# Swaps in a nanobody against a bacterial acetyltransferase

The target is the bacterial [ribosomal protein bS18]-alanine N-acetyltransferase.

Target sequence: MNIRASEETDLARILQIENSVFQNSAWTRAMISDELTLNVDRKTWVIDSNKELVGYCMLRYGPNEVHLVNMAVDPSLQKMGIGKKLLIHFLDNIPKYSSAYLEVKRGNFPAIKLYLNAGFKDISIREGYYPDGEDAIVMCLNK

Starting nanobody, numbered sequentially along the chain: QVQLQESGGGLVQAGGSLRLSCAASGNTDIFGGMGWYRQAPGKEREFVAAILRLGLTIYADSVKGRFTISRDNAKNTVYLQMNSLKPEDTAVYYCASLDGKYWGQGTQVTVSS

Backbone model:
Amino acid sequence: MNIRASEETDLARILQIENSVFQNSAWTRAMISDELTLNVDRKTWVIDSNKELVGYCMLRYGPNEVHLVNMAVDPSLQKMGIGKKLLIHFLDNIPKYSSAYLEVKRGNFPAIKLYLNAGFKDISIREGYYPDGEDAIVMCLNK
Amino acid sequence: QVQLQESGGGLVQAGGSLRLSCAASGNTDIFGGMGWYRQAPGKEREFVAAILRLGLTIYADSVKGRFTISRDNAKNTVYLQMNSLKPEDTAVYYCASLDGKYWGQGTQVTVSS
């Protein structure tokens, strides 16, 4: 498996995974395209398996912090530790003394466990954060 | 090191209740959250409930509304109150730290029909 920076030509495959994983909560084509545009305040890492993109994580940068704003893995491959590989890579590639932040659905324990194992800790809850009314757990990791 | 010890298991009739306890001893400054898991004969271990560092609770769909996880920080103990028990709840129940580093030995829960 190979982790690389995204390219604008990855859009179609990323959208396929995005819609498969998130369905009605998926980001739009325009939102994904905007995240893939080169900019100093954002980065998307992708992971290839057998020359096919199978996962991605999207990051936004601020002063001394980074926000994991979107992450997905092809559903057919989710038991292969791809999410963990993406997390380790992103955490290895942020500046020392940075804080990493994310929000996760309270009911998404597989993702919560993944983030806990990577060193994230719950720091607050945002009630009714998601469109379906579900709470978000805010998690943070300090480098 | 942290040691986890479950207690409170046993035999109970369907529709009955049990309260499991998980006492933690040793250095407790590493508790990022605690959980209960269970393993039925011939099946893989599955998640039951978790309580996170700030006290947020999470439940598997199969137990939501019937089971309640709670914590007593003064006693370093996590509890699982199991109500309306069903035969399919029969399993060995394990408490564990959510980072996966520490596991209890397990306590048997058997629910007869």

All structures and effects on binding described here come from computation, and none has been measured.

## 1. Leu98Ile

Swapping Leu98Ile in the binder's CDR3 leaves the ranking essentially unchanged. The swap moves the branch point of a hydrophobic side chain without altering its size. Neither version has a reliably modelled position on the target, so there are no contacts to compare. The starting design remains the running best.

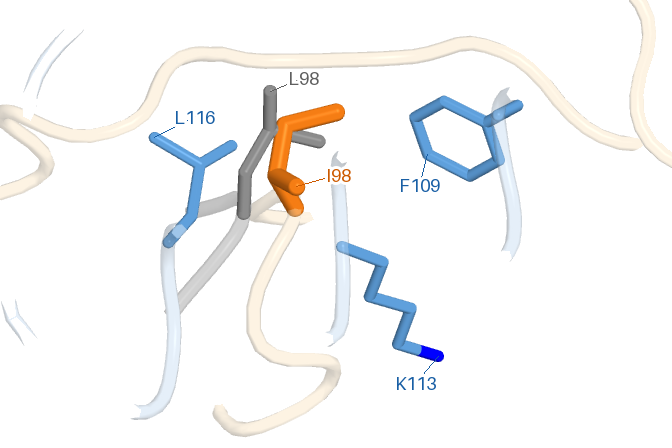
Leu98Ile near target Phe109, Lys113 and Leu116, with the old side chain in gray, the new one in orange and target residues in blue. Here and below, any dashes link polar atoms that lie close in one sampled model; only those that persist from model to model count as bonds in the text.

## 2. Leu54Glu and Thr57Asn

With Leu54Glu and Thr57Asn together in CDR2, the mutant ranks lower. One swap replaces a hydrophobic side chain with an acid, and the other replaces a small hydroxyl-bearing one with an amide. The binding geometry is uncertain before and after, so contacts cannot explain the drop, and neither swap can be singled out. Both are discarded.

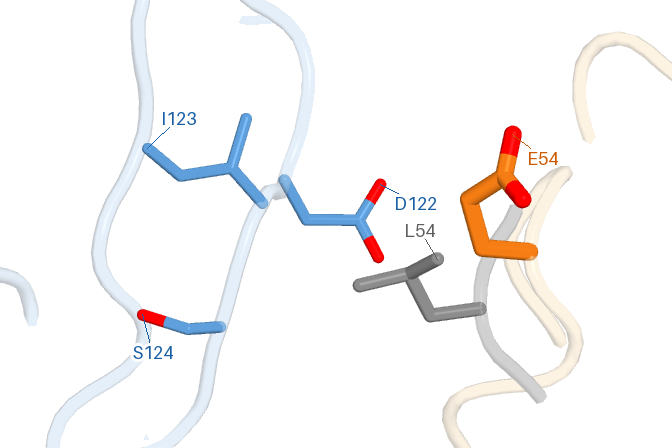
Leu54Glu beside target Asp122, Ile123 and Ser124.

## 3. Gly33Asn

Gly33Asn, in CDR1, is expected to enhance affinity. The nanobody now settles into a credible position, with Asn33 resting against Leu116 on a target helix. Glycine has no side chain to offer, so asparagine may help by filling space at the interface or by restricting the loop's flexibility. This mutant becomes the running best.

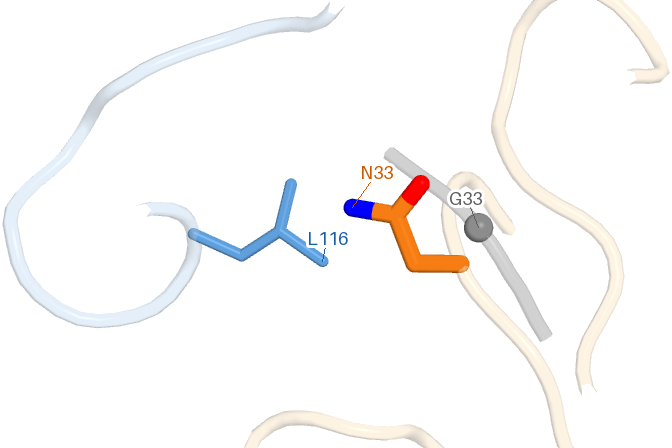
Gly33Asn next to target Leu116.

## 4. Leu54Val

The modelled interaction gets much weaker with Leu54Val in CDR2. Leu54 only grazes target Asp122 and Ile123, yet with the shorter, beta-branched valine the complex is no longer reliably placed. Such light contacts do not account for so large a loss, and the arrangement may simply be fragile in this design. Leu54 stays.

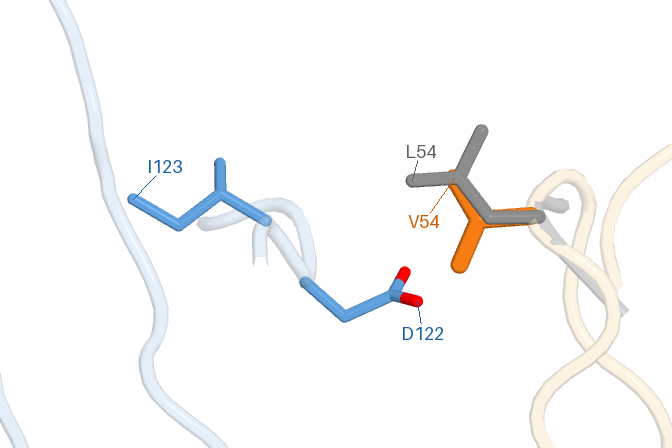
Leu54Val laid onto the earlier design's pose, with target Asp122 and Ile123.

## 5. Asp99Thr

The predicted effect of Asp99Thr, in CDR3, is strongly negative. Asp99 just brushes target Asn117, while the threonine mutant has no dependable docking geometry. The swap removes a negative charge and adds a branch near the backbone, but the one faint contact does not reveal whether either change matters. The running best keeps Asp99.

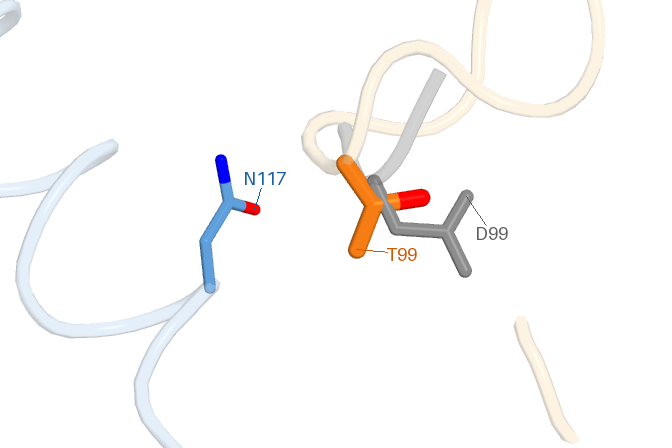
Asp99Thr near target Asn117.

## 6. Leu52Lys

Leu52Lys, in CDR2, is expected to reduce affinity sharply. Leu52 lies against target Asp122, an acid that could in principle pair with lysine, but the mutant yields no trustworthy complex. A likely reading is that this spot needs nonpolar packing, and that enclosing a charge costs more than a salt bridge could repay. The swap is dropped.

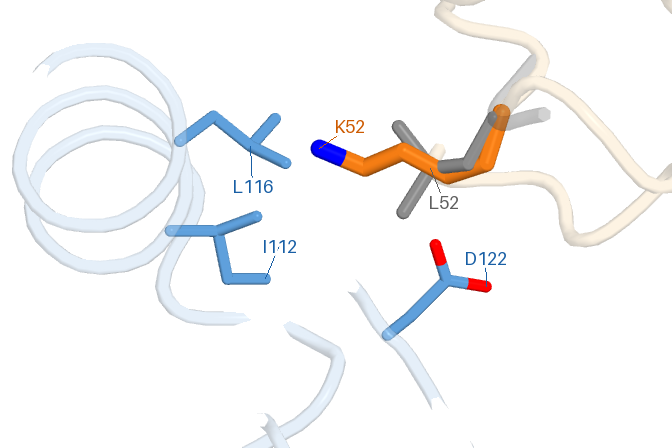
Leu52Lys placed on the earlier design's pose, among target Ile112, Leu116 and Asp122.

## 7. Leu98Tyr

The CDR3 mutant Leu98Tyr ranks far lower. Leu98 makes a hydrophobic contact with target Phe109, and with tyrosine the binder's placement becomes uncertain. The larger, rigid ring and its hydroxyl may fit poorly against the target helix. The neutral result for isoleucine is compatible with a size limit, although it comes from a design with no settled position. Leu98 is retained.

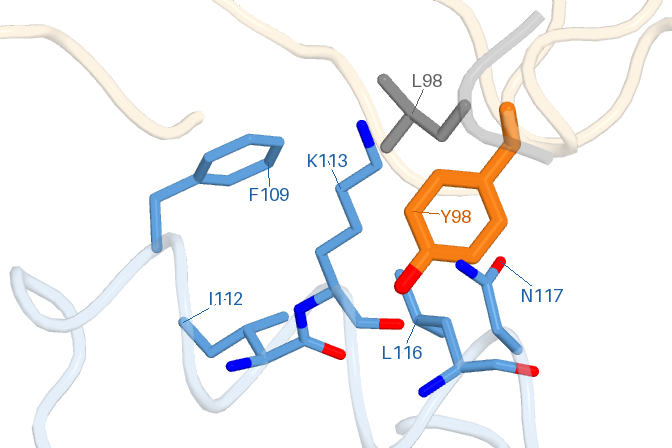
Leu98Tyr overlaid on the earlier design's pose, with target Phe109, Ile112, Lys113, Leu116 and Asn117.

## 8. Arg53Lys and Leu56Tyr

Combining Arg53Lys and Leu56Tyr in CDR2 is expected to hurt a great deal. In the running best, Arg53 leans on target Lys121 and hydrogen-bonds to the backbone of target Asp122, while Leu56 sits against target Arg106 and Ile137. The mutant has no convincing bound arrangement. Lysine keeps the charge but offers fewer hydrogen-bond donors, and tyrosine adds bulk, so either could contribute. Neither is carried forward.

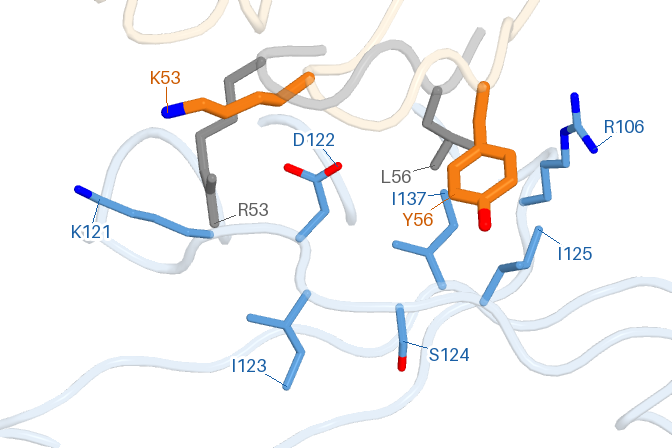
Arg53Lys and Leu56Tyr with target Arg106, Lys121, Asp122, Ile125 and Ile137.

## 9. Arg53Trp

With Arg53Trp alone, the modelled interaction gets weaker. The arginine's contacts with target Lys121 and the backbone of target Asp122 give way to an unresolved complex. This stretch of target strand is charged, and it may accommodate a flexible, polar side chain more readily than a broad indole ring. Arg53 remains.

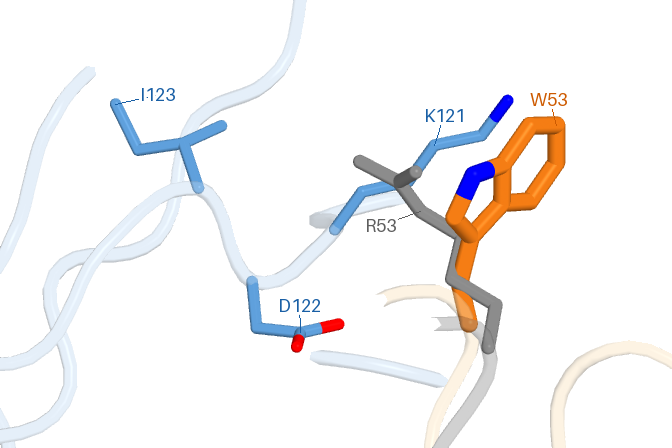
Arg53Trp beside target Lys121, Asp122 and Ile123.

## 10. Ile58Tyr

Ile58Tyr, in CDR2, is expected to enhance affinity greatly. Like isoleucine, tyrosine presses against target Phe109 and Ile112, and it adds a hydrogen bond to the backbone of target Arg106. Its ring seems well suited to the hydrophobic helix face, with a hydroxyl that can reach the neighboring loop.

The interface also shifts elsewhere. Binder Asn33 gains a hydrogen bond to target Asp122, framework Tyr37 gains one to target Lys113, and binder Ala50 meets target Phe109. Binder Arg53 stops packing against target Lys121, and binder Thr57 loses its backbone hydrogen bond to target Arg106. The benefit may therefore reflect a better seating of the whole nanobody. This mutant, carrying Asn33 and Tyr58, is the new running best.

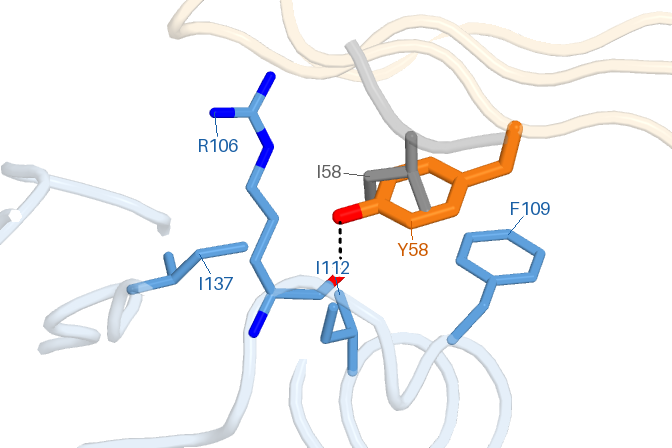
Ile58Tyr with target Arg106, Phe109, Ile112 and Ile137.

## 11. Leu52Lys

On the Tyr58 background, Leu52Lys ranks far lower. Leu52 now lies against target Ile112, and lysine once more leaves the complex without a reliable geometry. Two large losses in different backgrounds support the inference that a charged side chain is a poor match for this hydrophobic surface. Leu52 is kept.

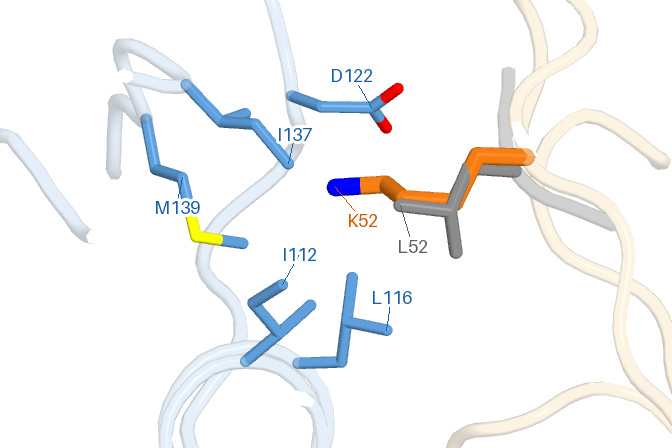
Leu52Lys set on the earlier design's pose, with target Ile112, Leu116, Asp122, Ile137 and Met139.

## 12. Arg53Lys

The predicted effect of Arg53Lys on its own is neutral. Both residues hydrogen-bond to target Asp122 through their own backbone, which needs no particular side chain. Lysine also avoids the arginine's close approach to the like-charged target Lys121, with no evident gain. This casts suspicion on Leu56Tyr in mutant 8, although the background there differs. The running best keeps Arg53.

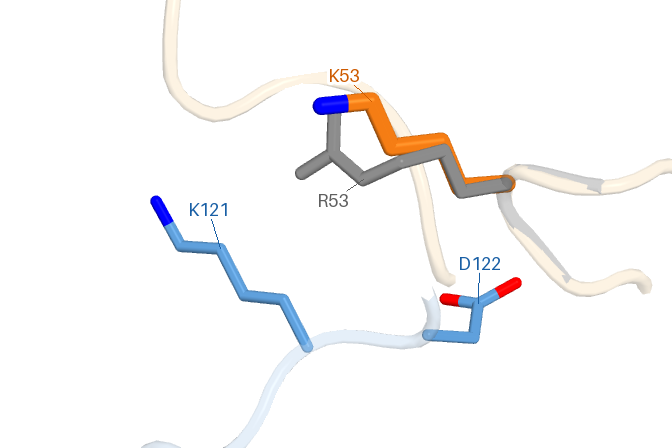
Arg53Lys near target Lys121 and Asp122.

## 13. Tyr58Val and Asp99Gln

Tyr58Val in CDR2, paired with Asp99Gln in CDR3, is expected to reduce affinity severely. Tyr58 supplies a hydrogen bond to the backbone of target Arg106 and covers target Phe109 and Ile112, whereas Asp99 only skims target Leu116 and Asn117. The mutant cannot be placed with confidence. Valine lacks both ring and hydroxyl, making it the likelier cause, but the pair does not separate the two effects. Both swaps are set aside.

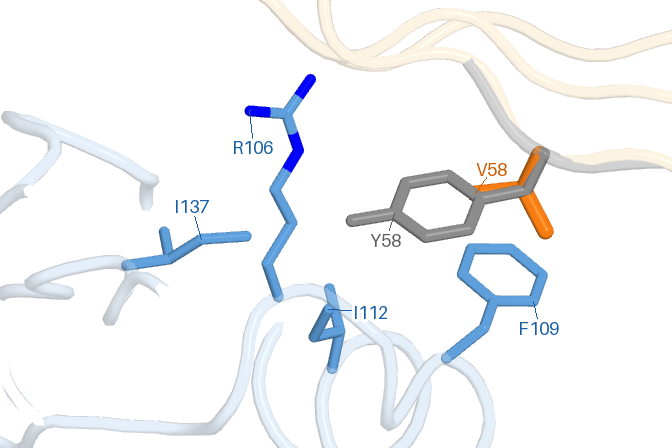
Tyr58Val laid onto the earlier design's pose, with target Arg106, Phe109, Ile112 and Ile137.

## 14. Leu54Val and Leu56Val

The modelled interaction gets stronger with Leu54Val and Leu56Val together in CDR2. Val54 preserves the leucine's backbone hydrogen bond to target Asp122 and its packing along target Asp122, Ile123, Ser124 and Ile125. Val56 still touches target Arg106 and Ile125 but no longer reaches Ile137.

No new contact at these positions explains the gain. Valine favors an extended backbone and may help the loop lie along the target strand, but neither swap can take the credit alone. Since Leu54Val is strongly unfavorable in mutant 4, its effect appears to depend on its surroundings, which now include Val56 and Tyr58. Both valines enter the running best.

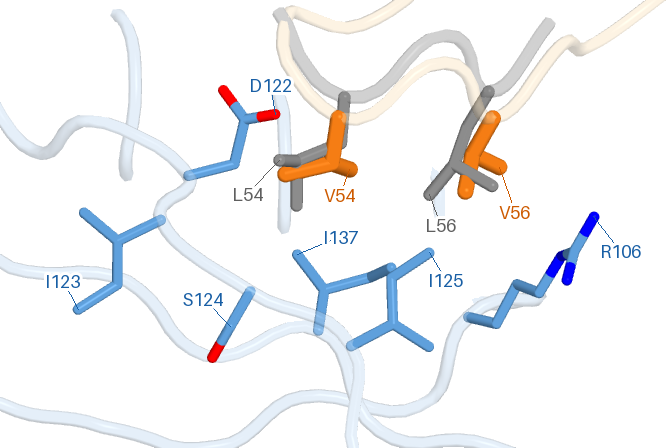
Leu54Val and Leu56Val with target Arg106, Asp122, Ile123, Ser124, Ile125 and Ile137.

## 15. Tyr58Leu

The predicted effect of Tyr58Leu is strongly negative. Tyr58 bonds to the backbone of target Arg106 and rests on target Phe109, while the leucine mutant has no well-defined position. Leucine is hydrophobic but offers neither an aromatic face nor a side-chain hydrogen bond. Isoleucine, valine and leucine all appear in designs that trail their tyrosine counterparts, suggesting that aliphatic packing alone serves this site less well. Tyr58 stays.

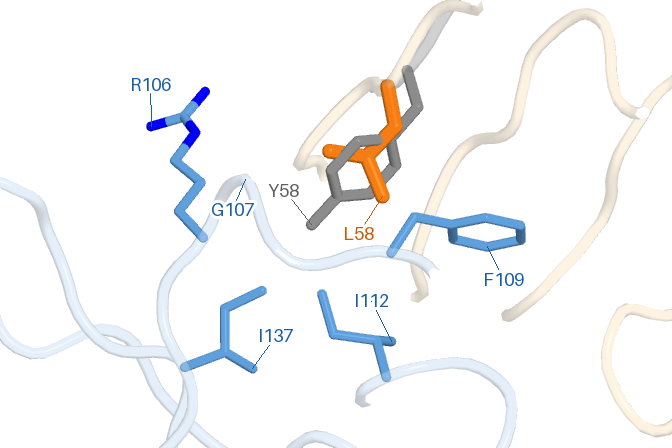
Tyr58Leu overlaid on the earlier design's pose, with target Arg106, Gly107, Phe109, Ile112 and Ile137.

## 16. Asp99Thr

In the current background, Asp99Thr ranks about level with the running best. Asp99 grazes target Leu116 and Asn117, and threonine makes fuller contact with Leu116, perhaps through its methyl group. The contrast with mutant 5 suggests that the interface now tolerates a change that the earlier one cannot. With no clear benefit, the swap is not adopted.

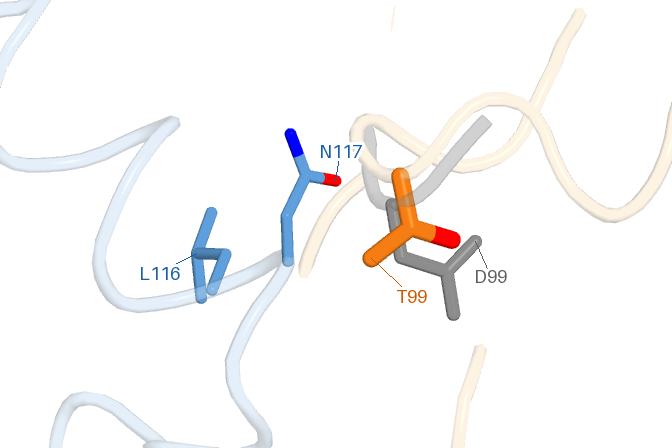
Asp99Thr beside target Leu116 and Asn117.

## 17. Phe31Leu

Phe31Leu, in CDR1, is expected neither to help nor to hurt. Neither side chain keeps a lasting contact with the target, which probably explains why losing the aromatic ring matters so little. The running best retains Phe31.

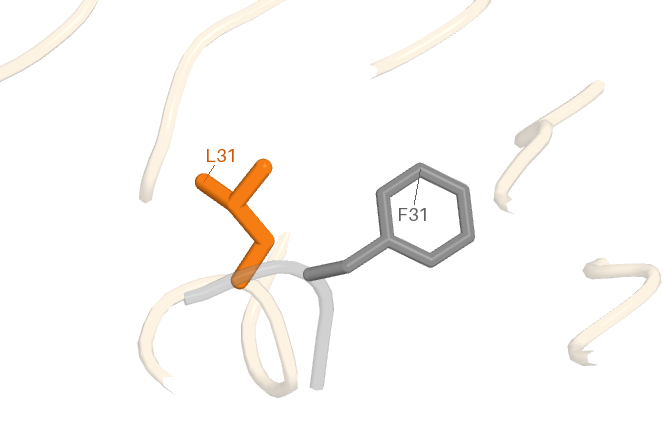
Close-up of Phe31Leu, with no target residue near enough to draw.

## 18. Gly32Asp

Gly32Asp, also in CDR1, leaves the modelled interaction about as strong as before. Neither residue engages the target consistently, and the loop appears to accept the added charge and reduced flexibility. Gly32 is kept.

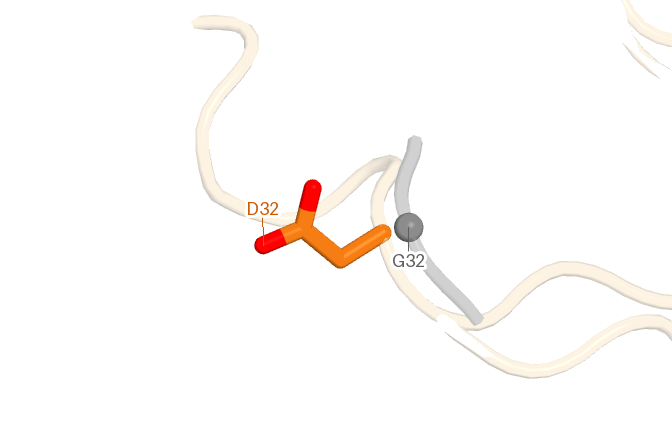
Close-up of Gly32Asp, with no target residue within drawing range.

## The resulting design

The overall best is mutant 14, which carries Gly33Asn, Leu54Val, Leu56Val and Ile58Tyr. It ranks far higher than the starting nanobody, though its predicted interface is only moderately confident.

Final sequence: QVQLQESGGGLVQAGGSLRLSCAASGNTDIFGNMGWYRQAPGKEREFVAAILRVGVTYYADSVKGRFTISRDNAKNTVYLQMNSLKPEDTAVYYCASLDGKYWGQGTQVTVSS

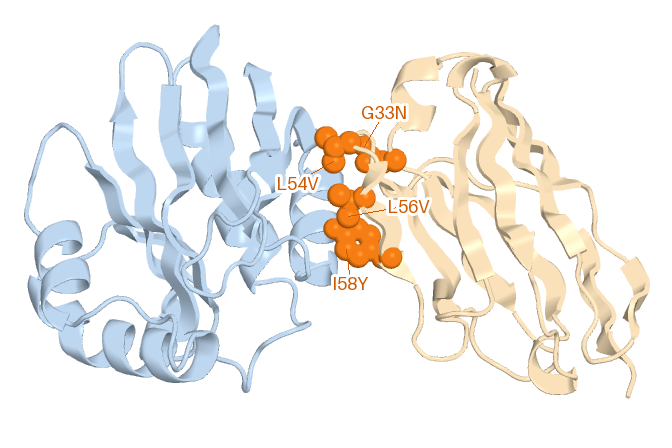
The whole final complex, with the target in pale blue, the binder in pale orange and the side chains that differ from the start as orange spheres.

## What the predictions favor for this target

The predictions favor a binder that covers the target's hydrophobic helix face at Phe109, Ile112 and Leu116. Binder Phe47, Ala50, Tyr58 and Leu98 gather around Phe109, Leu52 meets Ile112, and Asn33 and Leu98 cover Leu116. The clearest preference is for tyrosine at binder position 58, where it combines ring packing with a hydrogen bond to the backbone of target Arg106. Leucine is the best-supported choice at binder positions 52 and 98.

Polar anchors border this patch. Binder Tyr37 hydrogen-bonds to target Lys113, while target Asp122 engages the small polar Asn33 and the backbone of binder residues 53 and 54. With Tyr58 in place, the models prefer a pair of compact valines at binder positions 54 and 56, lying along the target strand from Asp122 to Ile125 and against Arg106. Binder position 53 accepts arginine or lysine in that setting, and positions 31, 32 and 99 tolerate the single swaps tried late in the series.

The predictions argue against lysine at binder position 52, tryptophan at 53, tyrosine at 98 and an aliphatic replacement for Tyr58, with weaker evidence against a bulky ring at 56. They also caution against transferring a result between backgrounds, because a swap that unsettles one modelled complex can be tolerated in a better-anchored one.